A minibinder at a helical surface of a PIN domain protein

The target was a PIN domain-containing protein from a Euryarchaeota archaeon. Its site was a largely helical surface of aromatic and aliphatic side chains interspersed with polar ones.

Target sequence, possibly a single domain: MPTKAVLDSNVFLFGFERPRSNSHRILEKLAAGELRGVVTDRIVREVIGYLRKYYGKDLAVQFRGYILSTCDLILEADLDVRSDLVFLVGEKDAGALAAARALGLARLVSTDRDFARAPERRTPREFLVELREKPAPSDE

Starting minibinder, 71 residues: MDEELREILRERRENGRDVEAAEKMVDRSLRRAESSGDGEDDEFLFYLLKFLRRLFRLIRRRYESFFEEED

Here is the predicted structure of the unmutated complex.
């Protein structure tokens, strides 16, 4: 079975907009079936809201199709987002961490420093190294 | 058990058709962008659409290989 991880909104946005990024490689692996992603409804809203704002509705809807084809969707309302998770990573990010823990996933991939206190957190670069891939020169 | 396997195969076939439809929508967006030619900063948008099309093609190949007919 492919490696499964929660993917934060910035992985999708960096990967879509930056062809030389580690996040770009992750998006390719998702499409190829080498990875399976997990996203929350908040993550989807953030990605789609951004794409709609800067590139228009059609591209945003099409990219949502890509996310839903490559990732499992977890609703934050279905999670027990405990106060200790909110304290650890902040209110905005606690849902994604809760999703990872509810599914027993070892990894949450994010460029956001707010996740740095969570032991599950990997930057895209760290994640690719763990998959035994040569990372891009990019900082993320 | 047989019913569960049949349902999984049905879902996979339906997902493959959905992905093919999504790829065609991106293709139409690309053709519109090529035809207009005068869109400002359209080169980056053109790149984004080409990348998204490639992602859908990779996804489609996974589903099609699952249902590929024998020769």
């Amino acid at each position: 079975m492919p490696t499964k991880a929660v993917l934060d909104s910035n992985v999708f946005l960096f990967g879509f907009e930056r062809p030389r990024s580690n996040s770009h490689r992750i998006l390719e692996k998702l499409a190829a079936g080498e990875l399976r992603g997990v996203v929350t409804d908040r993550i989807v809203r953030e990605v789609i809201g951004y794409l709609r704002k800067y590139y228009g509705k059609d591209l945003a809807v099409q990219f949502r199709g890509y996310i839903l084809s490559t990732c499992d969707l977890i609703l934050e309302a279905d999670l027990d987002v405990r106060s200790d998770l909110v304290f650890l990573v902040g209110e905005k990010d606690a849902g994604a961490l809760a999703a990872a823990r509810a599914l027993g996933l070892a990894r949450l991939v994010s460029t956001d420093r707010d996740f740095a206190r969570a032991p599950e957190r990997r930057t895209p670069r760290e994640f690719l190294v763990e998959l035994r891939e040569k990372p891009a020169p990019s900082d993320e | 058990m047989d019913e569960e396997l049949r349902e999984i195969l049905r879902e996979r076939r339906e997902n493959g058709r959905d992905v093919e439809a999504a790829e065609k929508m991106v293709d139409r967006s690309l053709r519109r962008a090529e035809s207009s030619g005068d869109g400002e900063d359209d080169e980056f948008l053109f790149y984004l659409l080409k990348f998204l099309r490639r992602l859908f093609r990779l996804i489609r190949r996974r589903y099609e290989s699952f249902f590929e007919e024998e020769d």

All structures and outcomes here were computed, not measured in a laboratory. The binder's second helix lay across target residues including Phe16, Ala31, Tyr55 and Tyr66, while its first helix met target Gln62. Each candidate carried substitutions in the binder and was compared with the reference, the best design so far, from which it was made.

The first candidate, Leu48Trp+Leu55Tyr+Phe56Met, altered residues resting on target Phe16, Tyr55, Tyr66 and their neighbours. It likely ranked far below the reference as a binder. No reliable binding pose emerged; the larger rings may have crowded the interface.

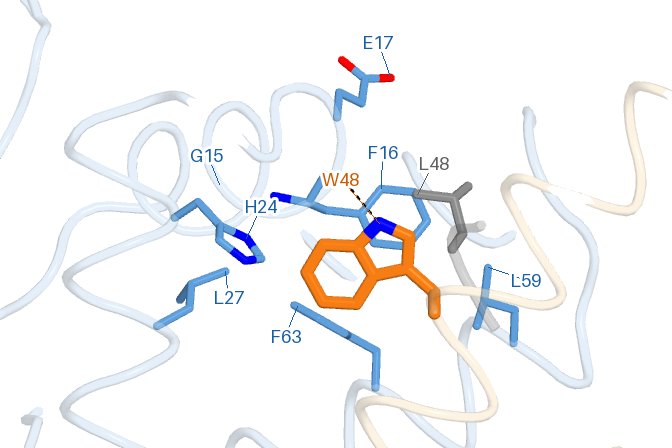
Leu48Trp, with the old side chain gray, the new one orange, and target residues including Phe16, His24 and Leu27 blue. Each close-up shows one of several predicted models, with close polar atoms joined by dashes; the description keeps to bonds found in a majority of the models.

In Phe56Ile+Leu58Phe+Tyr63Phe, the original residues lay against target Tyr66, against target Ala31 and just within reach of target Ser69, respectively. Benchmarked against the reference, it ranked much lower for predicted binding. Its placement was uncertain, leaving the cause open.

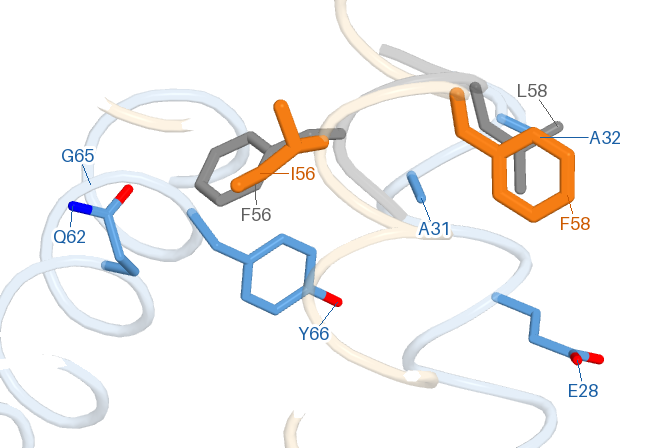
Leu58Phe and Phe56Ile near target Ala31, Gly65 and Tyr66.

Ser29Ala+Phe51Ile replaced a serine hydrogen-bonded to target Gln62 and a ring touching target Phe16, His24 and Leu27. The prediction was that it might well bind far less tightly. Ala29 made no lasting contact, and Ile51 met target Phe16 and Pro19 but not His24 or Leu27. Either the missing hydrogen bond or the shorter reach could have mattered.

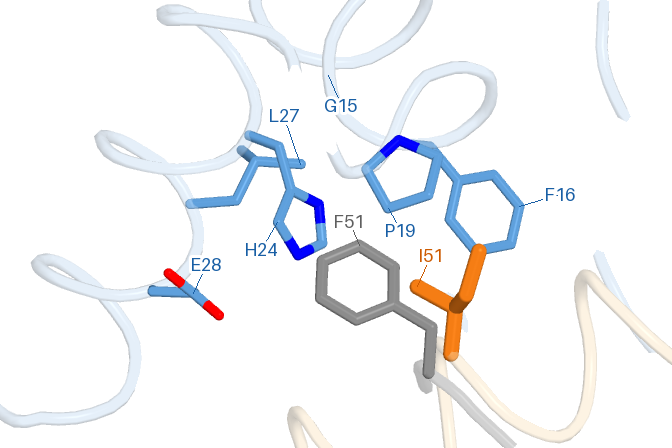
Phe51Ile near target Phe16, Pro19 and His24.

Val26Leu+Leu48Gln changed a valine against target Gln62 and the leucine against target Phe16 and Tyr55. It was expected to leave the binder much less able to bind. No dependable arrangement was found, perhaps because an amide suited those aromatic rings poorly.

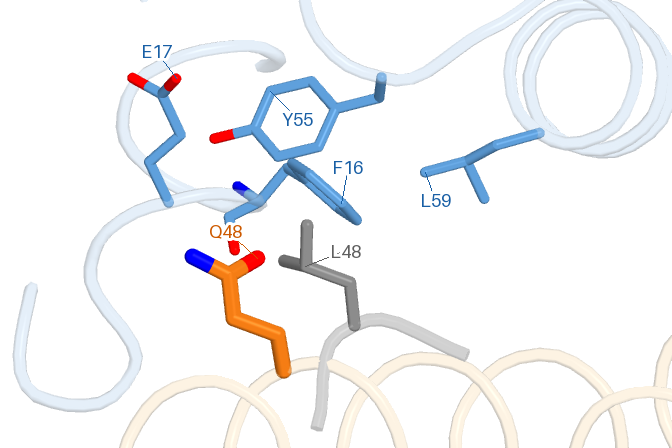
Leu48Gln near target Phe16 and Tyr55.

Phe44Leu+Leu52Glu+Leu58Tyr involved side chains touching target Glu17 and Tyr55, Gln62 and Phe63, and Ala31, respectively. Relative to the reference, it greatly weakened the modelled association. The pose was unresolved, though burying a carboxylate at position 52 would plausibly be costly.

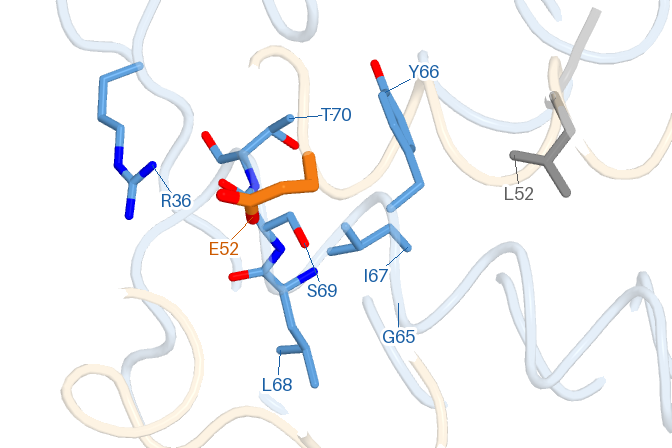
Leu52Glu, laid onto the earlier design's pose, with target Gly65, Tyr66 and Ser69.

Arg32Gly+Leu58Glu+Tyr63Phe replaced the leucine on target Ala31 and residues that only grazed target Asp58 and Ser69. It made a far poorer predicted binder, with no settled placement. Glycine may have loosened the first helix, or glutamate may have matched the alanine's methyl group badly.

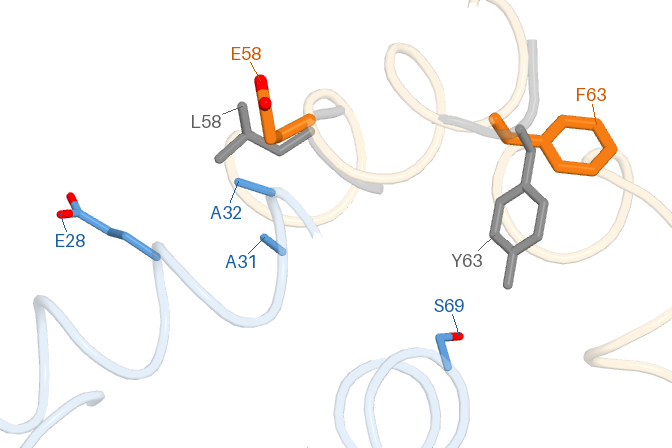
Leu58Glu and Tyr63Phe near target Glu28, Ala31 and Ser69.

Tyr47Arg+Arg54Gln+Arg62Val changed a ring on target Pro19, an arginine salt-bridged to target Glu28, and another lying on target Ala32 and Gly33. In the prediction, it ranked far below the reference. Its contacts could not be trusted, but neutral glutamine could not have preserved the salt bridge.

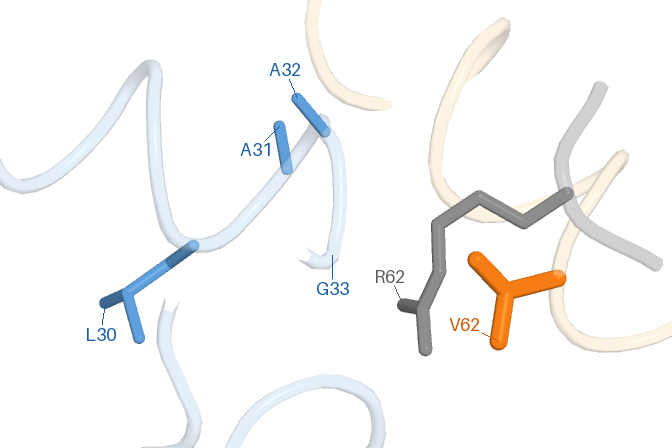
Arg62Val near target Ala32 and Gly33.

Leu48Asn+Arg54Gln put amides in place of the leucine on target Phe16 and Tyr55 and the arginine paired with target Glu28. Against the reference, it ranked much lower for computed binding. No clear pose formed, possibly because nonpolar packing and charge pairing were surrendered together.

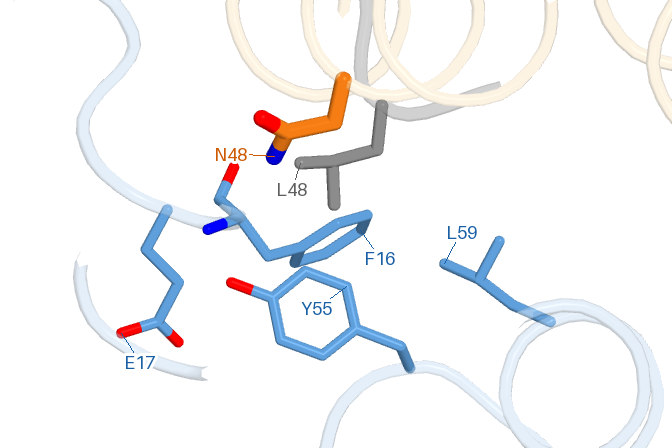
Leu48Asn near target Phe16 and Tyr55.

In Ala22Leu+Phe44Ile+Phe51Arg, the alanine had no lasting partner, Phe44 touched target Glu17 and Tyr55, and Phe51 touched target Phe16, His24 and Leu27. The prediction was that it might well bind more tightly, and it became the reference. Leu22 reached target Gly65, while Ile44 only brushed target Tyr55. Arg51 lay along target Phe16, Pro19 and His24 and hydrogen-bonded to the Phe16 backbone. Binder Leu45 and Leu49 also gained target Leu59, although binder Tyr47 left target Pro19. Arginine's aliphatic stem and polar tip may have suited a spot offering both rings and an accessible carbonyl, but its contribution was not isolated.

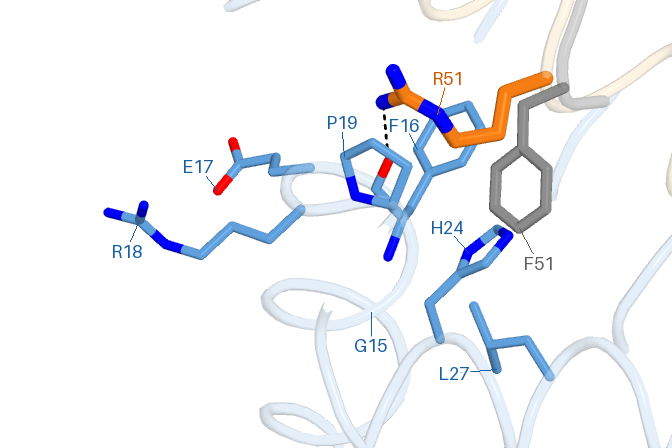
Phe51Arg near target Phe16, Pro19 and His24.

Ile59Trp+Arg62Leu replaced an isoleucine set among target Ala31, Tyr66 and Thr70 and the arginine on target Ala32 and Gly33. It was expected to leave the binder much less able to bind. The binder could not be placed reliably; the indole may have been too large for that space.

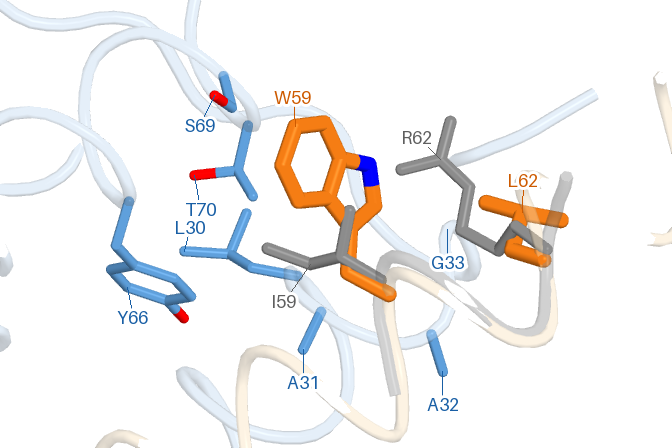
Ile59Trp and Arg62Leu near target Ala31, Ala32 and Tyr66.

Leu48Trp+Leu55Thr changed one leucine now touching target Phe16, Tyr55 and Leu59, and another touching target Leu27, Glu28 and Tyr66. It sharply weakened the predicted association. Trp48 turned toward target His24, Leu27 and Phe63 and hydrogen-bonded to the target Phe16 backbone, while binder Arg51 lost its own bond there. Thr55 no longer reached target Leu27. The tryptophan's new contacts apparently came at the expense of existing ones.

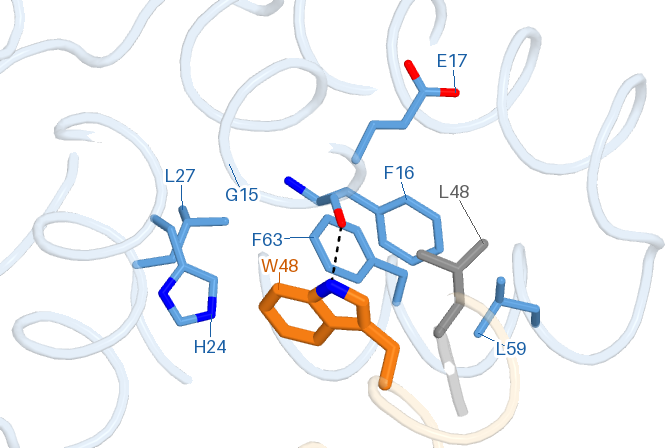
Leu48Trp near target Phe16, His24, Leu27 and Phe63.

Leu22Glu+Leu48Arg placed charges where leucines had met target Gly65 and the target patch of Phe16, Tyr55 and Leu59. It made a far poorer modelled binder. No credible pose remained, consistent with the cost of stripping water from charges against a nonpolar surface.

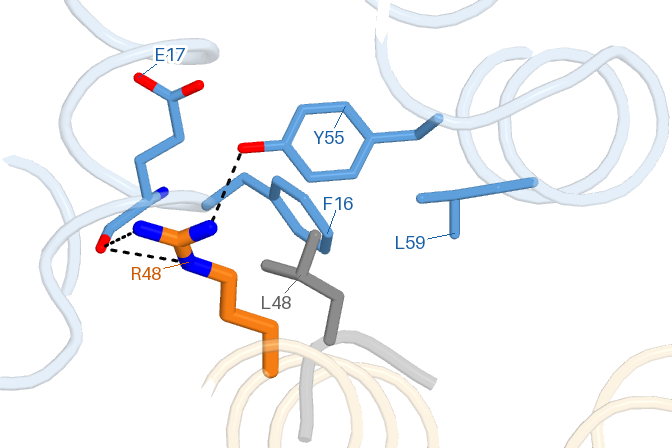
Leu48Arg near target Phe16, Tyr55 and Leu59.

Met25Ile+Leu58Gln altered a methionine that touched target Gln62 and shared a backbone hydrogen bond with it, and a leucine on target Glu28 and Ala31. In the prediction, it ranked far below the reference. Ile25 kept its contact without the hydrogen bond, Gln58 retained only target Ala31, and binder Leu55 lost target Leu27. These modest changes did not fully explain so large a fall.

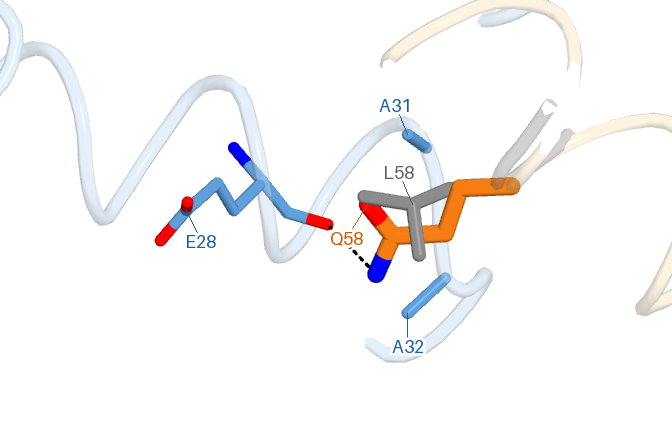
Leu58Gln near target Glu28, Ala31 and Ala32.

Leu22Tyr+Leu48Lys+Ile59Val changed the residues on target Gly65, on the target Phe16 patch, and among target Ala31, Tyr66 and Thr70. Benchmarked against the reference, it ranked much lower for predicted binding. Tyr22 and Val59 kept the same partners. Lys48 formed a salt bridge with target Glu17, but both it and binder Leu49 lost target Leu59. The ion pair probably did not repay the lost hydrophobic packing.

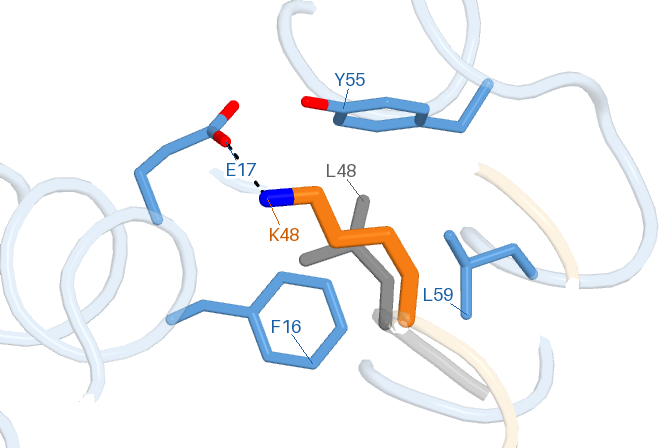
Leu48Lys near target Phe16, Glu17 and Tyr55.

In Leu45Met+Arg54Trp+Leu55Phe, Leu45 had touched target Leu59, Arg54 had bonded to target His24 and Glu28, and Leu55 had met target Leu27, Glu28 and Tyr66. As modelled, it might well bind far less tightly. Met45 and Phe55 spread onto more of the target, but Trp54 merely skimmed target Glu28. Losing the arginine's polar bonds, or crowding at position 55, may have outweighed the wider contact.

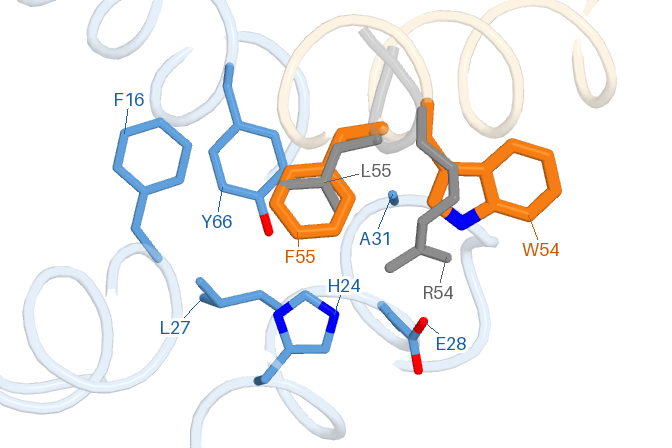
Leu55Phe and Arg54Trp near target His24, Glu28 and Tyr66.

Met25Ser+Asp41Arg replaced the methionine on target Gln62 and an aspartate with no lasting contact. It was expected to leave the binder better able to bind, and it became the reference. Ser25 kept the backbone hydrogen bond to target Gln62 and added one through its side chain, while Arg41 bonded to the backbone of target Tyr54. Either new bond could have helped, since the rest of the interface was essentially preserved.

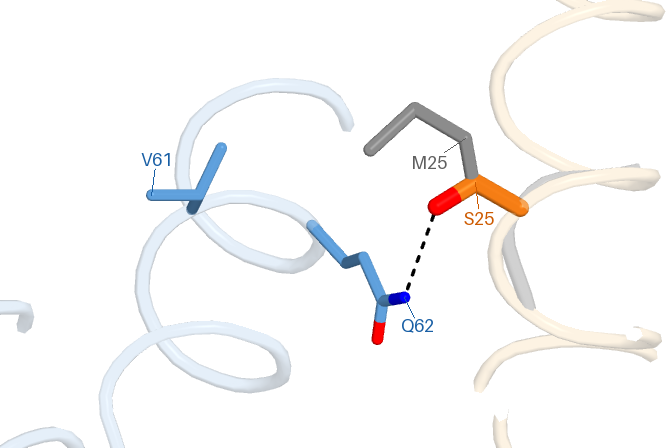
Met25Ser near target Val61 and Gln62.

Phe46Leu+Ser65Asp changed residues that did not consistently touch the target. It left the predicted association about the same, and the reference was retained. The new side chains also stayed clear of the target, which probably explained the tolerance.

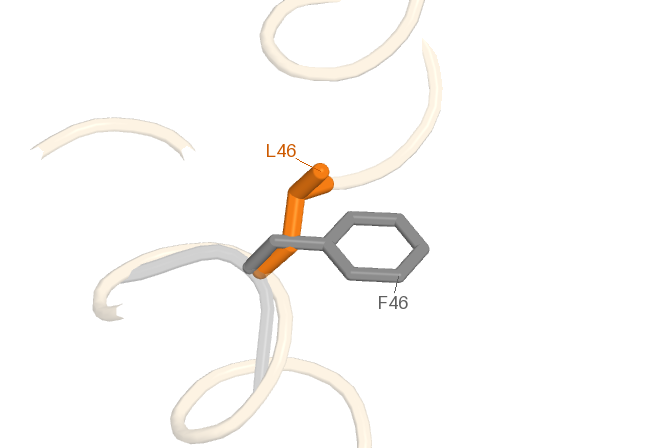
Phe46Leu, with no target residue near enough to be drawn.

Arg51Phe+Leu58Gly replaced the arginine bonded to the target Phe16 backbone and the leucine on target Ala31. Relative to the reference, it made a poorer predicted binder. Phe51 regained target Leu27 but lacked the hydrogen bond, Gly58 scarcely reached target Ala31, and binder Leu48, Leu52 and Leu55 each lost some earlier packing. This agreed with a useful role for Arg51, although glycine's small size and weak helix propensity could equally have been responsible.

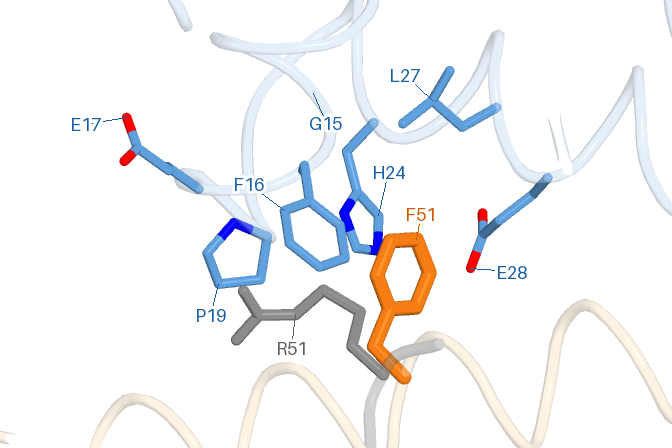
Arg51Phe near target Phe16, His24 and Leu27.

The best design overall therefore carried Ala22Leu+Met25Ser+Asp41Arg+Phe44Ile+Phe51Arg. It ranked above the starting design for predicted binding, and its interface was modelled with confidence.

Final sequence: MDEELREILRERRENGRDVEALEKSVDRSLRRAESSGDGERDEILFYLLKRLRRLFRLIRRRYESFFEEED

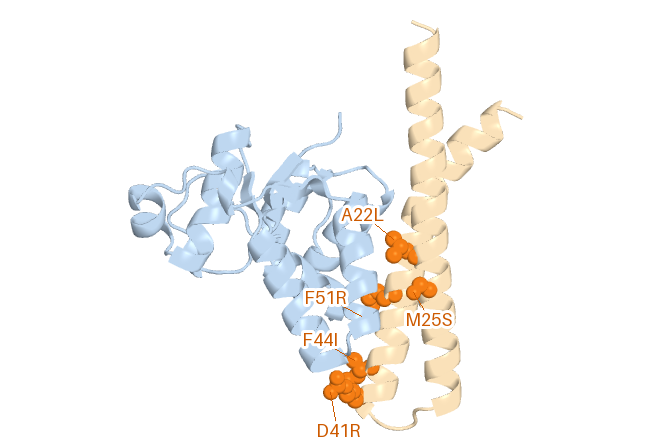
The final complex, with the target pale blue, the binder pale orange and side chains differing from the start as orange spheres.

Because substitutions always came in groups, preferences at single positions remained inferences. The predictions favored a hydrophobic strip on the binder's second helix: Leu45, Leu48, Leu49 and Leu52 over the target patch of Phe16, Tyr55, Leu59 and Phe63, continuing through binder Leu55, Phe56, Leu58 and Ile59 around target Ala31 and Tyr66. From the first helix, Leu22 added cover over target Gly65. Around this strip they favored polar side chains with definite partners: serines at binder positions 25 and 29 for target Gln62, arginines at 41 and 51 for the backbones of target Tyr54 and Phe16, and arginines at 32 and 54 for target Asp58 and Glu28.

The predictions disfavored candidates with polar, charged or bulky replacements for binder Leu48, aromatic rings at 55 or 59, or any tested replacement of Arg54 or Leu58. What they favored most consistently was keeping the central leucines intact and adding hydrogen bonds at their margins.